# Designing a minibinder against an archaeal PRC-barrel protein

The target was a PRC-barrel domain-containing protein from Archaea: MMQETTTQSRPLEVGEIEERDVITRDGRIIGHLKGAWIDTSNWTISSLIIDLKKDVVDELNVKKPILKAARINLPTNYVQRVADVIQLNVDMSGLSASLATGTGA

The starting binder was: SEKERKVRRIVRRVYFLIFVALLFSGSPSKENRRRAYNAAKEINALVEEAKEKYGVDIYKFLIEKLGFTKKEVKELKEKLKQIIEKFEKEEQ

Here is the predicted structure of the unmutated complex.
């Protein structure tokens, strides 16, 4: 059974979060957690807001300038663990591929 | 001031705990759902600490400083309550 609803919710940014480094699957520090977007229709996290380090931005842009800014929104399906760090389930190549599909700042 | 610094630290902790609670409340992993439960419980404790020690309503701070509406705060409180109650039922 397919259920279609018109749910009007706004993305809600939670910022000024207590700092956590963000690391790749293999442990490379790529930046820090800045905040998150909340889907207020069901109160779930839709994406992370991450400030990337300059060297990481430069590396991601080497072949193709896919990033205009250091701040990115990353879907939560890329999160493996949350502890004193946020660990992703991808390495740099997987992150590059994810961002190339149109994820914007 | 010292009071403002402590309150801002509590607020930043509360934001991280909201992130944890909402990220993991629907997880298929019981360990992660426990993390969401613990986060929601700690939020309640910090809200009470801010009120008792500093006379600050953390949820009013969310509205005034960070753009939450009164409706959104009400819904968030209900979600946090649901996270706690659902996990406590699961533990029975």
């Amino acid at each position: 059974m397919m259920q279609e609803t018109t749910t009007q919710s706004r993305p809600l940014e939670v910022g000024e979060i207590e700092e956590r480094d963000v690391i790749t699957r293999d442990g490379r520090i790529i930046g820090h957690l800045k905040g998150a977007w909340i889907d207020t229709s069901n109160w779930t996290i839709s994406s992370l807001i991450i400030d990337l380090k300059k060297d990481v931005v430069d590396e991601l842009n080497v072949k193709k300038p896919i990033l205009k800014a250091a701040r990115i929104n990353l879907p939560t399906n890329y999160v493996q663990r949350v502890a004193d760090v946020i660990q992703l389930n991808v390495d740099m190549s997987g992150l590059s591929a994810s961002l190339a599909t149109g994820t914007g700042a | 001031s010292e009071k403002e610094r402590k309150v801002r630290r509590i607020v930043r902790r509360v934001y991280f705990l909201i992130f944890v609670a909402l990220l993991f409340s629907g997880s298929p992993s019981k360990e992660n759902r426990r993390r969401a439960y613990n986060a929601a419980k700690e939020i309640n404790a910090l809200v009470e600490e801010a009120k008792e020690k500093y006379g600050v309503d953390i949820y009013k701070f969310l509205i005034e400083k960070l753009g939450f509406t009164k409706k959104e705060v009400k819904e968030l409180k209900e979600k946090l309550k649901q996270i706690i109650e659902k996990f406590e039922k699961e533990e029975q």

However plausible they look, the structures and binding effects described here were all computed, not measured.

1. L22A, in the binder's helix 1, was computed to be unfavorable. The leucine had rested against target I38, W43 and I45, whereas alanine reached only I45, probably leaving this hydrophobic patch underfilled. Binder R12 and R13 also lost their bonds to target E18. The starting design remained the current lead.

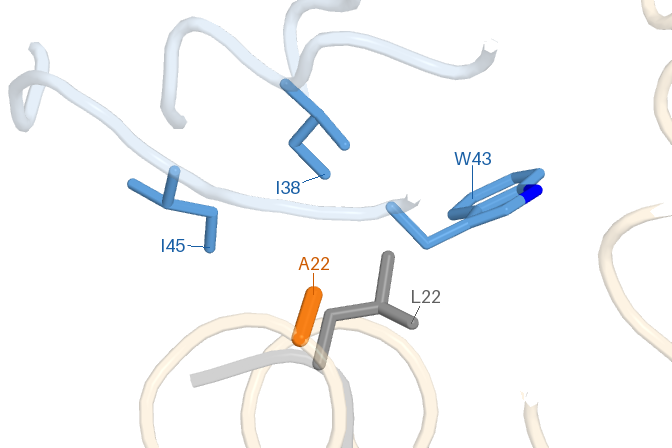
L22A with target I38, W43 and I45, showing the old side chain in gray, the new one in orange and target residues in blue. Each close-up shows one of several predicted models, with close polar atoms joined by dashes; the discussion ignores those that don't recur across predictions.

2. With Y15I/F16Y, both in helix 1, predicted affinity fell. Binder position 15 traded target V14, E16 and I17 for L12. The new Y16 hydrogen-bonded to target R20 but left I17, L33 and V82, perhaps a poor exchange of nonpolar burial for a polar contact, although either mutation could have been responsible.

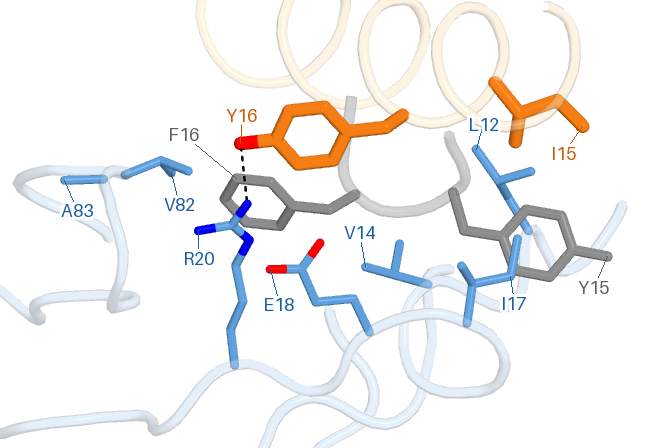
Y15I/F16Y with target L12, V14, I17, R20 and V82.

3. F16D weakened the modelled interaction. The ring had lain against target I17, R20, L33 and V82; aspartate only grazed V14, G15 and I17, and the binder shifted. A short, charged side chain seemed ill suited to this largely nonpolar site, even with an arginine nearby.

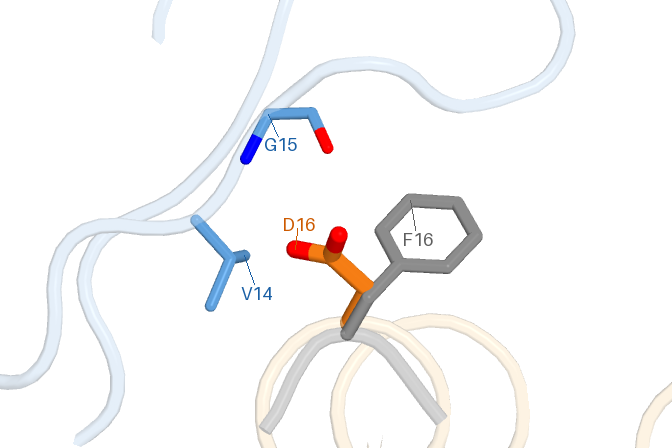
F16D near target V14 and G15, with the old binder superposed on the new pose.

4. Predicted affinity rose with F68Y, in the loop before the binder's helix 4. The ring stayed against target L12, and the residue gained a hydrogen bond to the backbone of target E13. Adding a polar anchor while preserving the packing plausibly outweighed a lost backbone bond between binder R12 and target E18. This became the current lead.

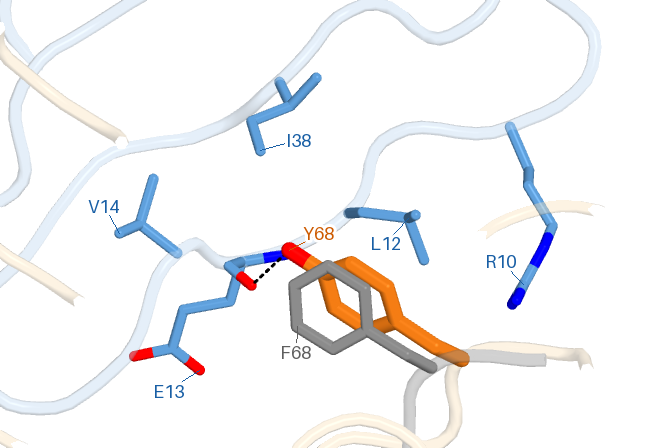
F68Y with target R10, L12, E13, V14 and I38.

5. I18W/F19I/G67L was computed to be strongly unfavorable. In helix 1, isoleucine at 19 lost the phenylalanine's contacts with target L33, I45 and L48, and W18 found no lasting partner. In the loop, position 67 gave up its backbone hydrogen bond to target R10. Withdrawal from the hydrophobic strands was a likely cost, but this round did not isolate it.

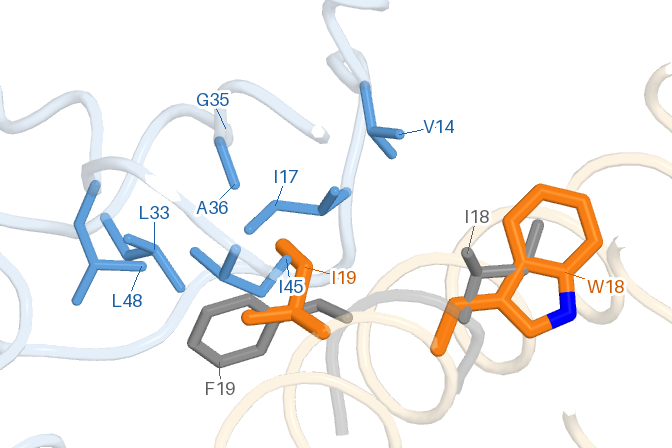
I18W/F19I with target I17, L33, G35, A36, I45 and L48.

6. The modelled interaction became much weaker with Y15F/L22Y/R35H. Binder Y15 had lain along target G15 and E16, L22 had covered the patch around target W43, and R35, in helix 2, had bonded to the backbone of target V82. The variant could not be placed reliably, so there were no new contacts to interpret.

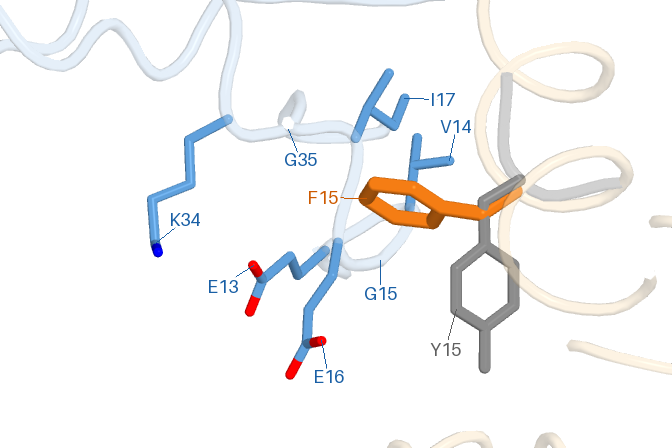
Y15F near target V14, G15, E16 and I17, with the variant superposed on the earlier pose.

7. L22A, now alongside F68Y, lowered predicted affinity sharply. Alanine again kept target I45 but lost I38 and W43, and this time binder E72 and E75 also came away from W43. Binder I18 picked up that tryptophan, apparently without making up for the leucine.

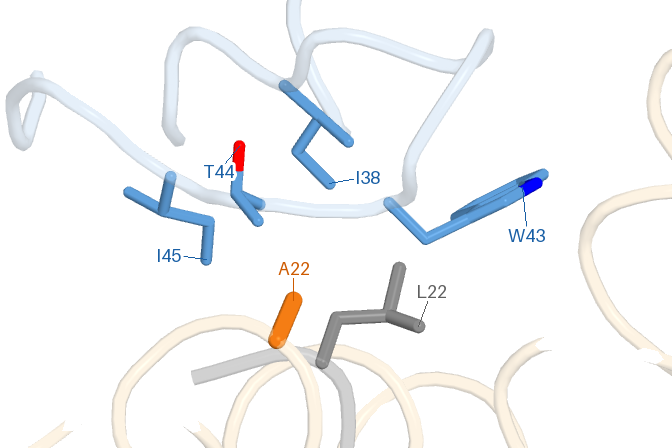
L22A with target I38, W43, T44 and I45.

8. K79F, in helix 4, left predicted affinity essentially unchanged. Phenylalanine leaned on target W43 as lysine had, while binder E75 lost its hydrogen bond to that residue. An aromatic ring appeared to offer no net advantage here, and the mutation was not kept.

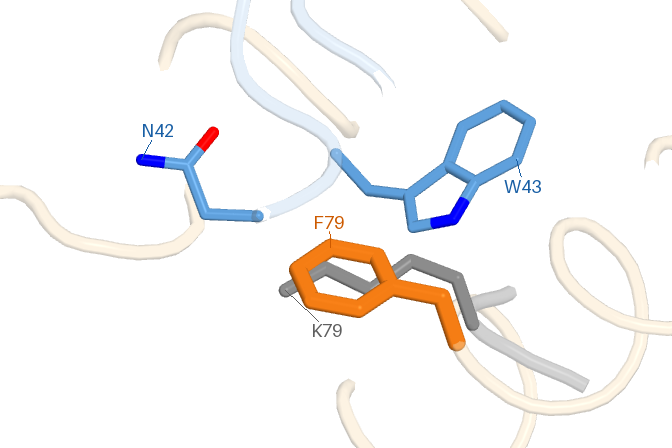
K79F with target N42 and W43.

9. On its own, L22Y was computed to be highly unfavorable. The leucine's fit against target I38, W43 and I45 gave way to a complex with no dependable arrangement. Tyrosine was probably too long or too polar for the site, and this mutation could have sufficed to explain round 6.

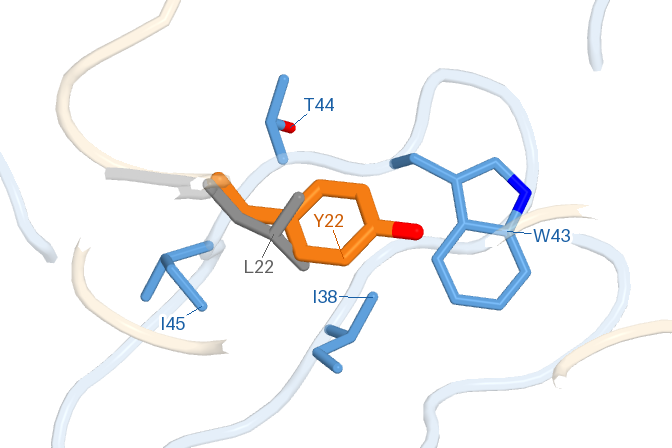
L22Y near target I38, W43, T44 and I45, with the variant superposed on the earlier pose.

10. Predicted affinity fell steeply with Y68K/E72L/L76K, spanning the loop and helix 4. Binder K68 gained a salt bridge to target E13 but left L12, binder L72 could not pair with target R10, and K76 brought a charge beside target W43. The binder also shifted, separating its L22 from target I38. The new ion pair apparently could not offset these combined changes.

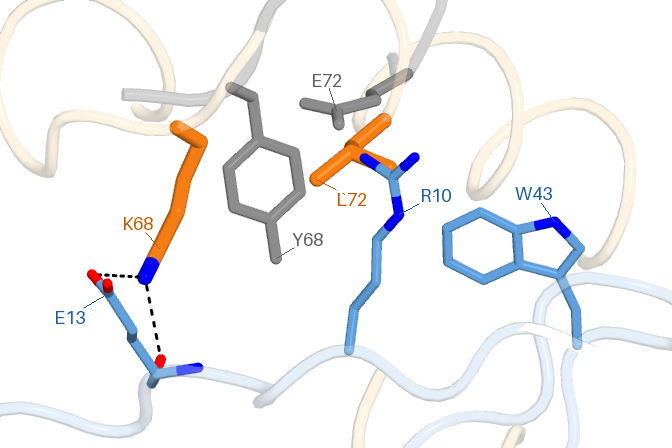
Y68K/E72L near target R10, E13 and W43, with the old binder superposed on the new pose.

11. L22A/K79F made the modelled interaction far weaker. Both original side chains had touched target W43, and the variant had no trustworthy placement. Given rounds 7 and 8, losing the leucine was the probable cause, and extra bulk at 79 did not rescue it.

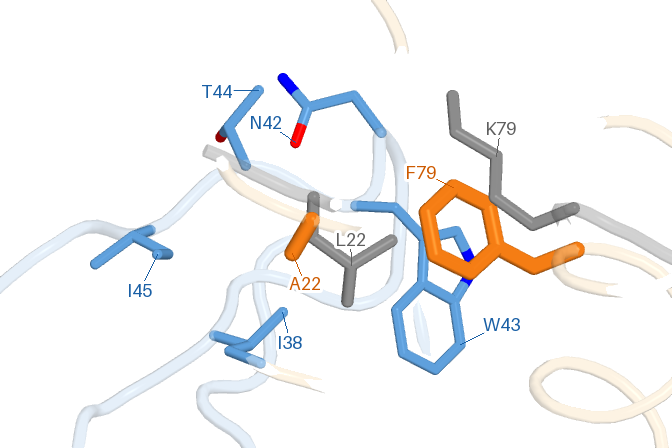
L22A/K79F with target I38, N42, W43, T44 and I45.

12. For F16I/I18V/L22F, all in helix 1, the computed effect was very unfavorable. In a shifted pose, binder I16 lost target R20 and V82 and merely brushed V14 and I17. Binder V18 reached target W43, while F22 kept W43 and I45 but lost I38. Every replacement was hydrophobic, which suggested that shape mattered as well as greasiness.

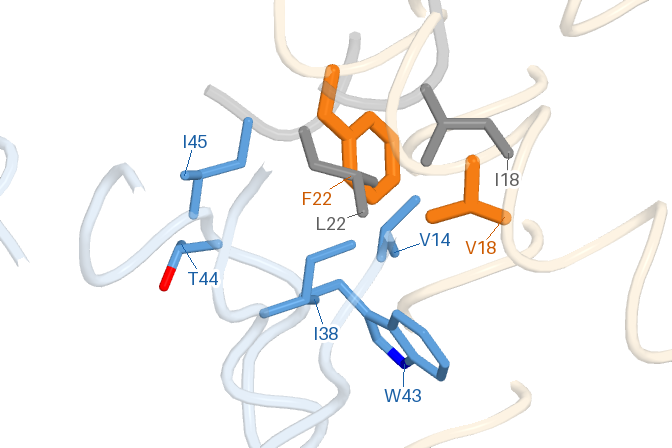
I18V/L22F with target V14, I38, W43, T44 and I45.

13. E72R, a charge reversal in helix 4, lowered predicted affinity. Arginine spread over target L12, T40 and W43, but the glutamate's salt bridge to target R10 was gone. Complementary charge seemed to be worth more here than added packing.

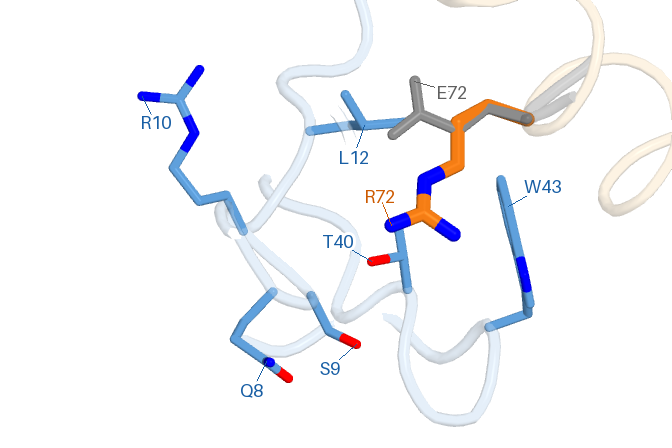
E72R with target R10, L12, T40 and W43.

14. R35Q/E72D/K79A was computed to be favorable and became the current lead. Glutamine kept the hydrogen bond to the backbone of target V82, aspartate kept the salt bridge to target R10 while adding L12, and alanine still touched target W43. Binder G67 lost its bond to R10. Smaller side chains thus did much the same jobs, but the contacts neither clearly explained the gain nor singled out one mutation.

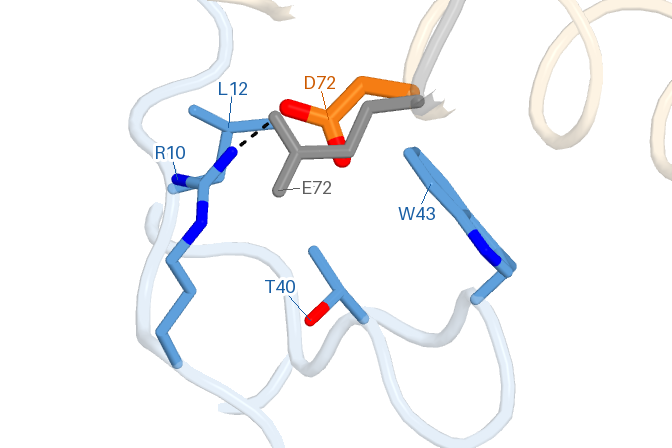
E72D with target R10, L12, T40 and W43.

15. The modelled interaction grew stronger with Y15N/L66V, in helices 1 and 3. Asparagine gave up much of the tyrosine's packing along target V14 to I17 but hydrogen-bonded to the E16 backbone; valine, like leucine, touched target G15. Binder R8 gained a salt bridge to target E16, although Y68 lost its bond to target E13. A small polar residue may have suited this loop better, but the mutations were not tested separately. Both passed into the current lead.

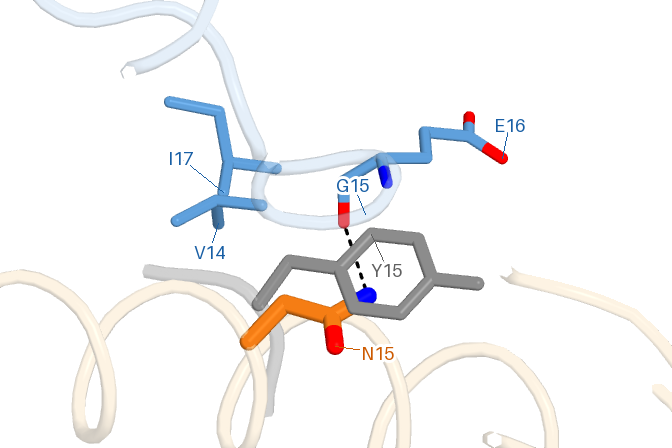
Y15N with target V14, G15, E16 and I17.

16. I18F/D72I brought a large fall in predicted affinity. Phenylalanine at 18, like tryptophan earlier, made no persistent contact. Isoleucine at 72 stayed against target L12 and W43 but forfeited the R10 salt bridge, echoing rounds 10 and 13. Binder Q35 and Y68 also lost target V82 and L12, respectively, so the missing charge may have been only part of the cause.

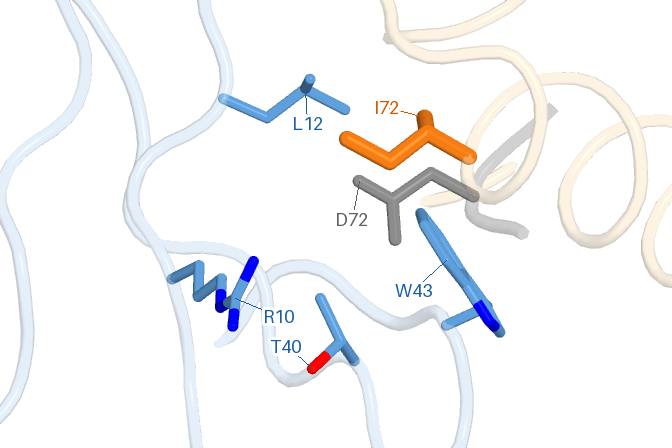
D72I with target R10, L12, T40 and W43.

17. F19Y, in helix 1, greatly weakened the modelled interaction. Both rings met target V14, L33, A36, I45 and L48, so the contacts alone did not explain the drop. Most likely the hydroxyl was buried among nonpolar side chains without a partner, unlike the one added in round 4.

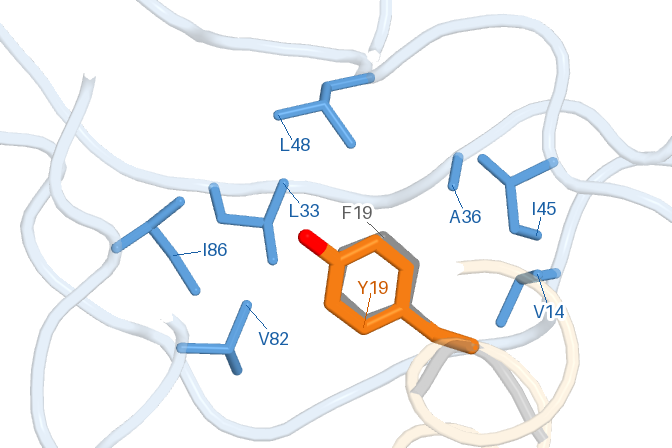
F19Y with target V14, L33, A36, I45, L48, V82 and I86.

The best design came from round 15. It carried Y15N/R35Q/L66V/F68Y/E72D/K79A, and had a confidently modelled interface and much higher predicted affinity than the start.

Its sequence was: SEKERKVRRIVRRVNFLIFVALLFSGSPSKENRRQAYNAAKEINALVEEAKEKYGVDIYKFLIEKVGYTKKDVKELKEALKQIIEKFEKEEQ

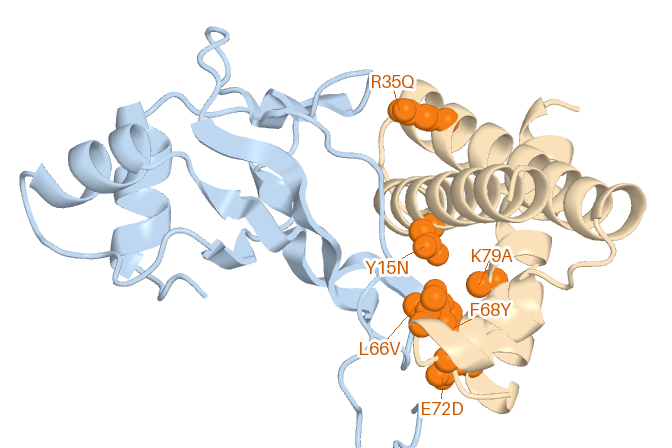
The whole final complex, with the target in pale blue, the binder in pale orange and side chains that differ from the start as orange spheres.

The predictions favored a closely fitted hydrophobic face on the binder's helix 1: F16 against target I17 and V82, F19 among target L33, A36, I45 and L48, and L22 on target I38, W43 and I45. Every variant that altered one of these fared worse, whether the replacement was smaller, larger or more polar.

Around that core, they favored an acid at binder position 72 to pair with target R10, and tyrosine at 68 against target L12. Amides at 15 and 35 reached the target's backbone, though each arrived with other mutations. Binder E75 and L76 helped cover target W43, while position 79 tolerated quite different side chains. The changes to avoid, as modelled, were resizing L22, adding hydroxyls or charge to the hydrophobic face, and removing the negative charge at 72; large aromatics at 18 showed no sign of helping.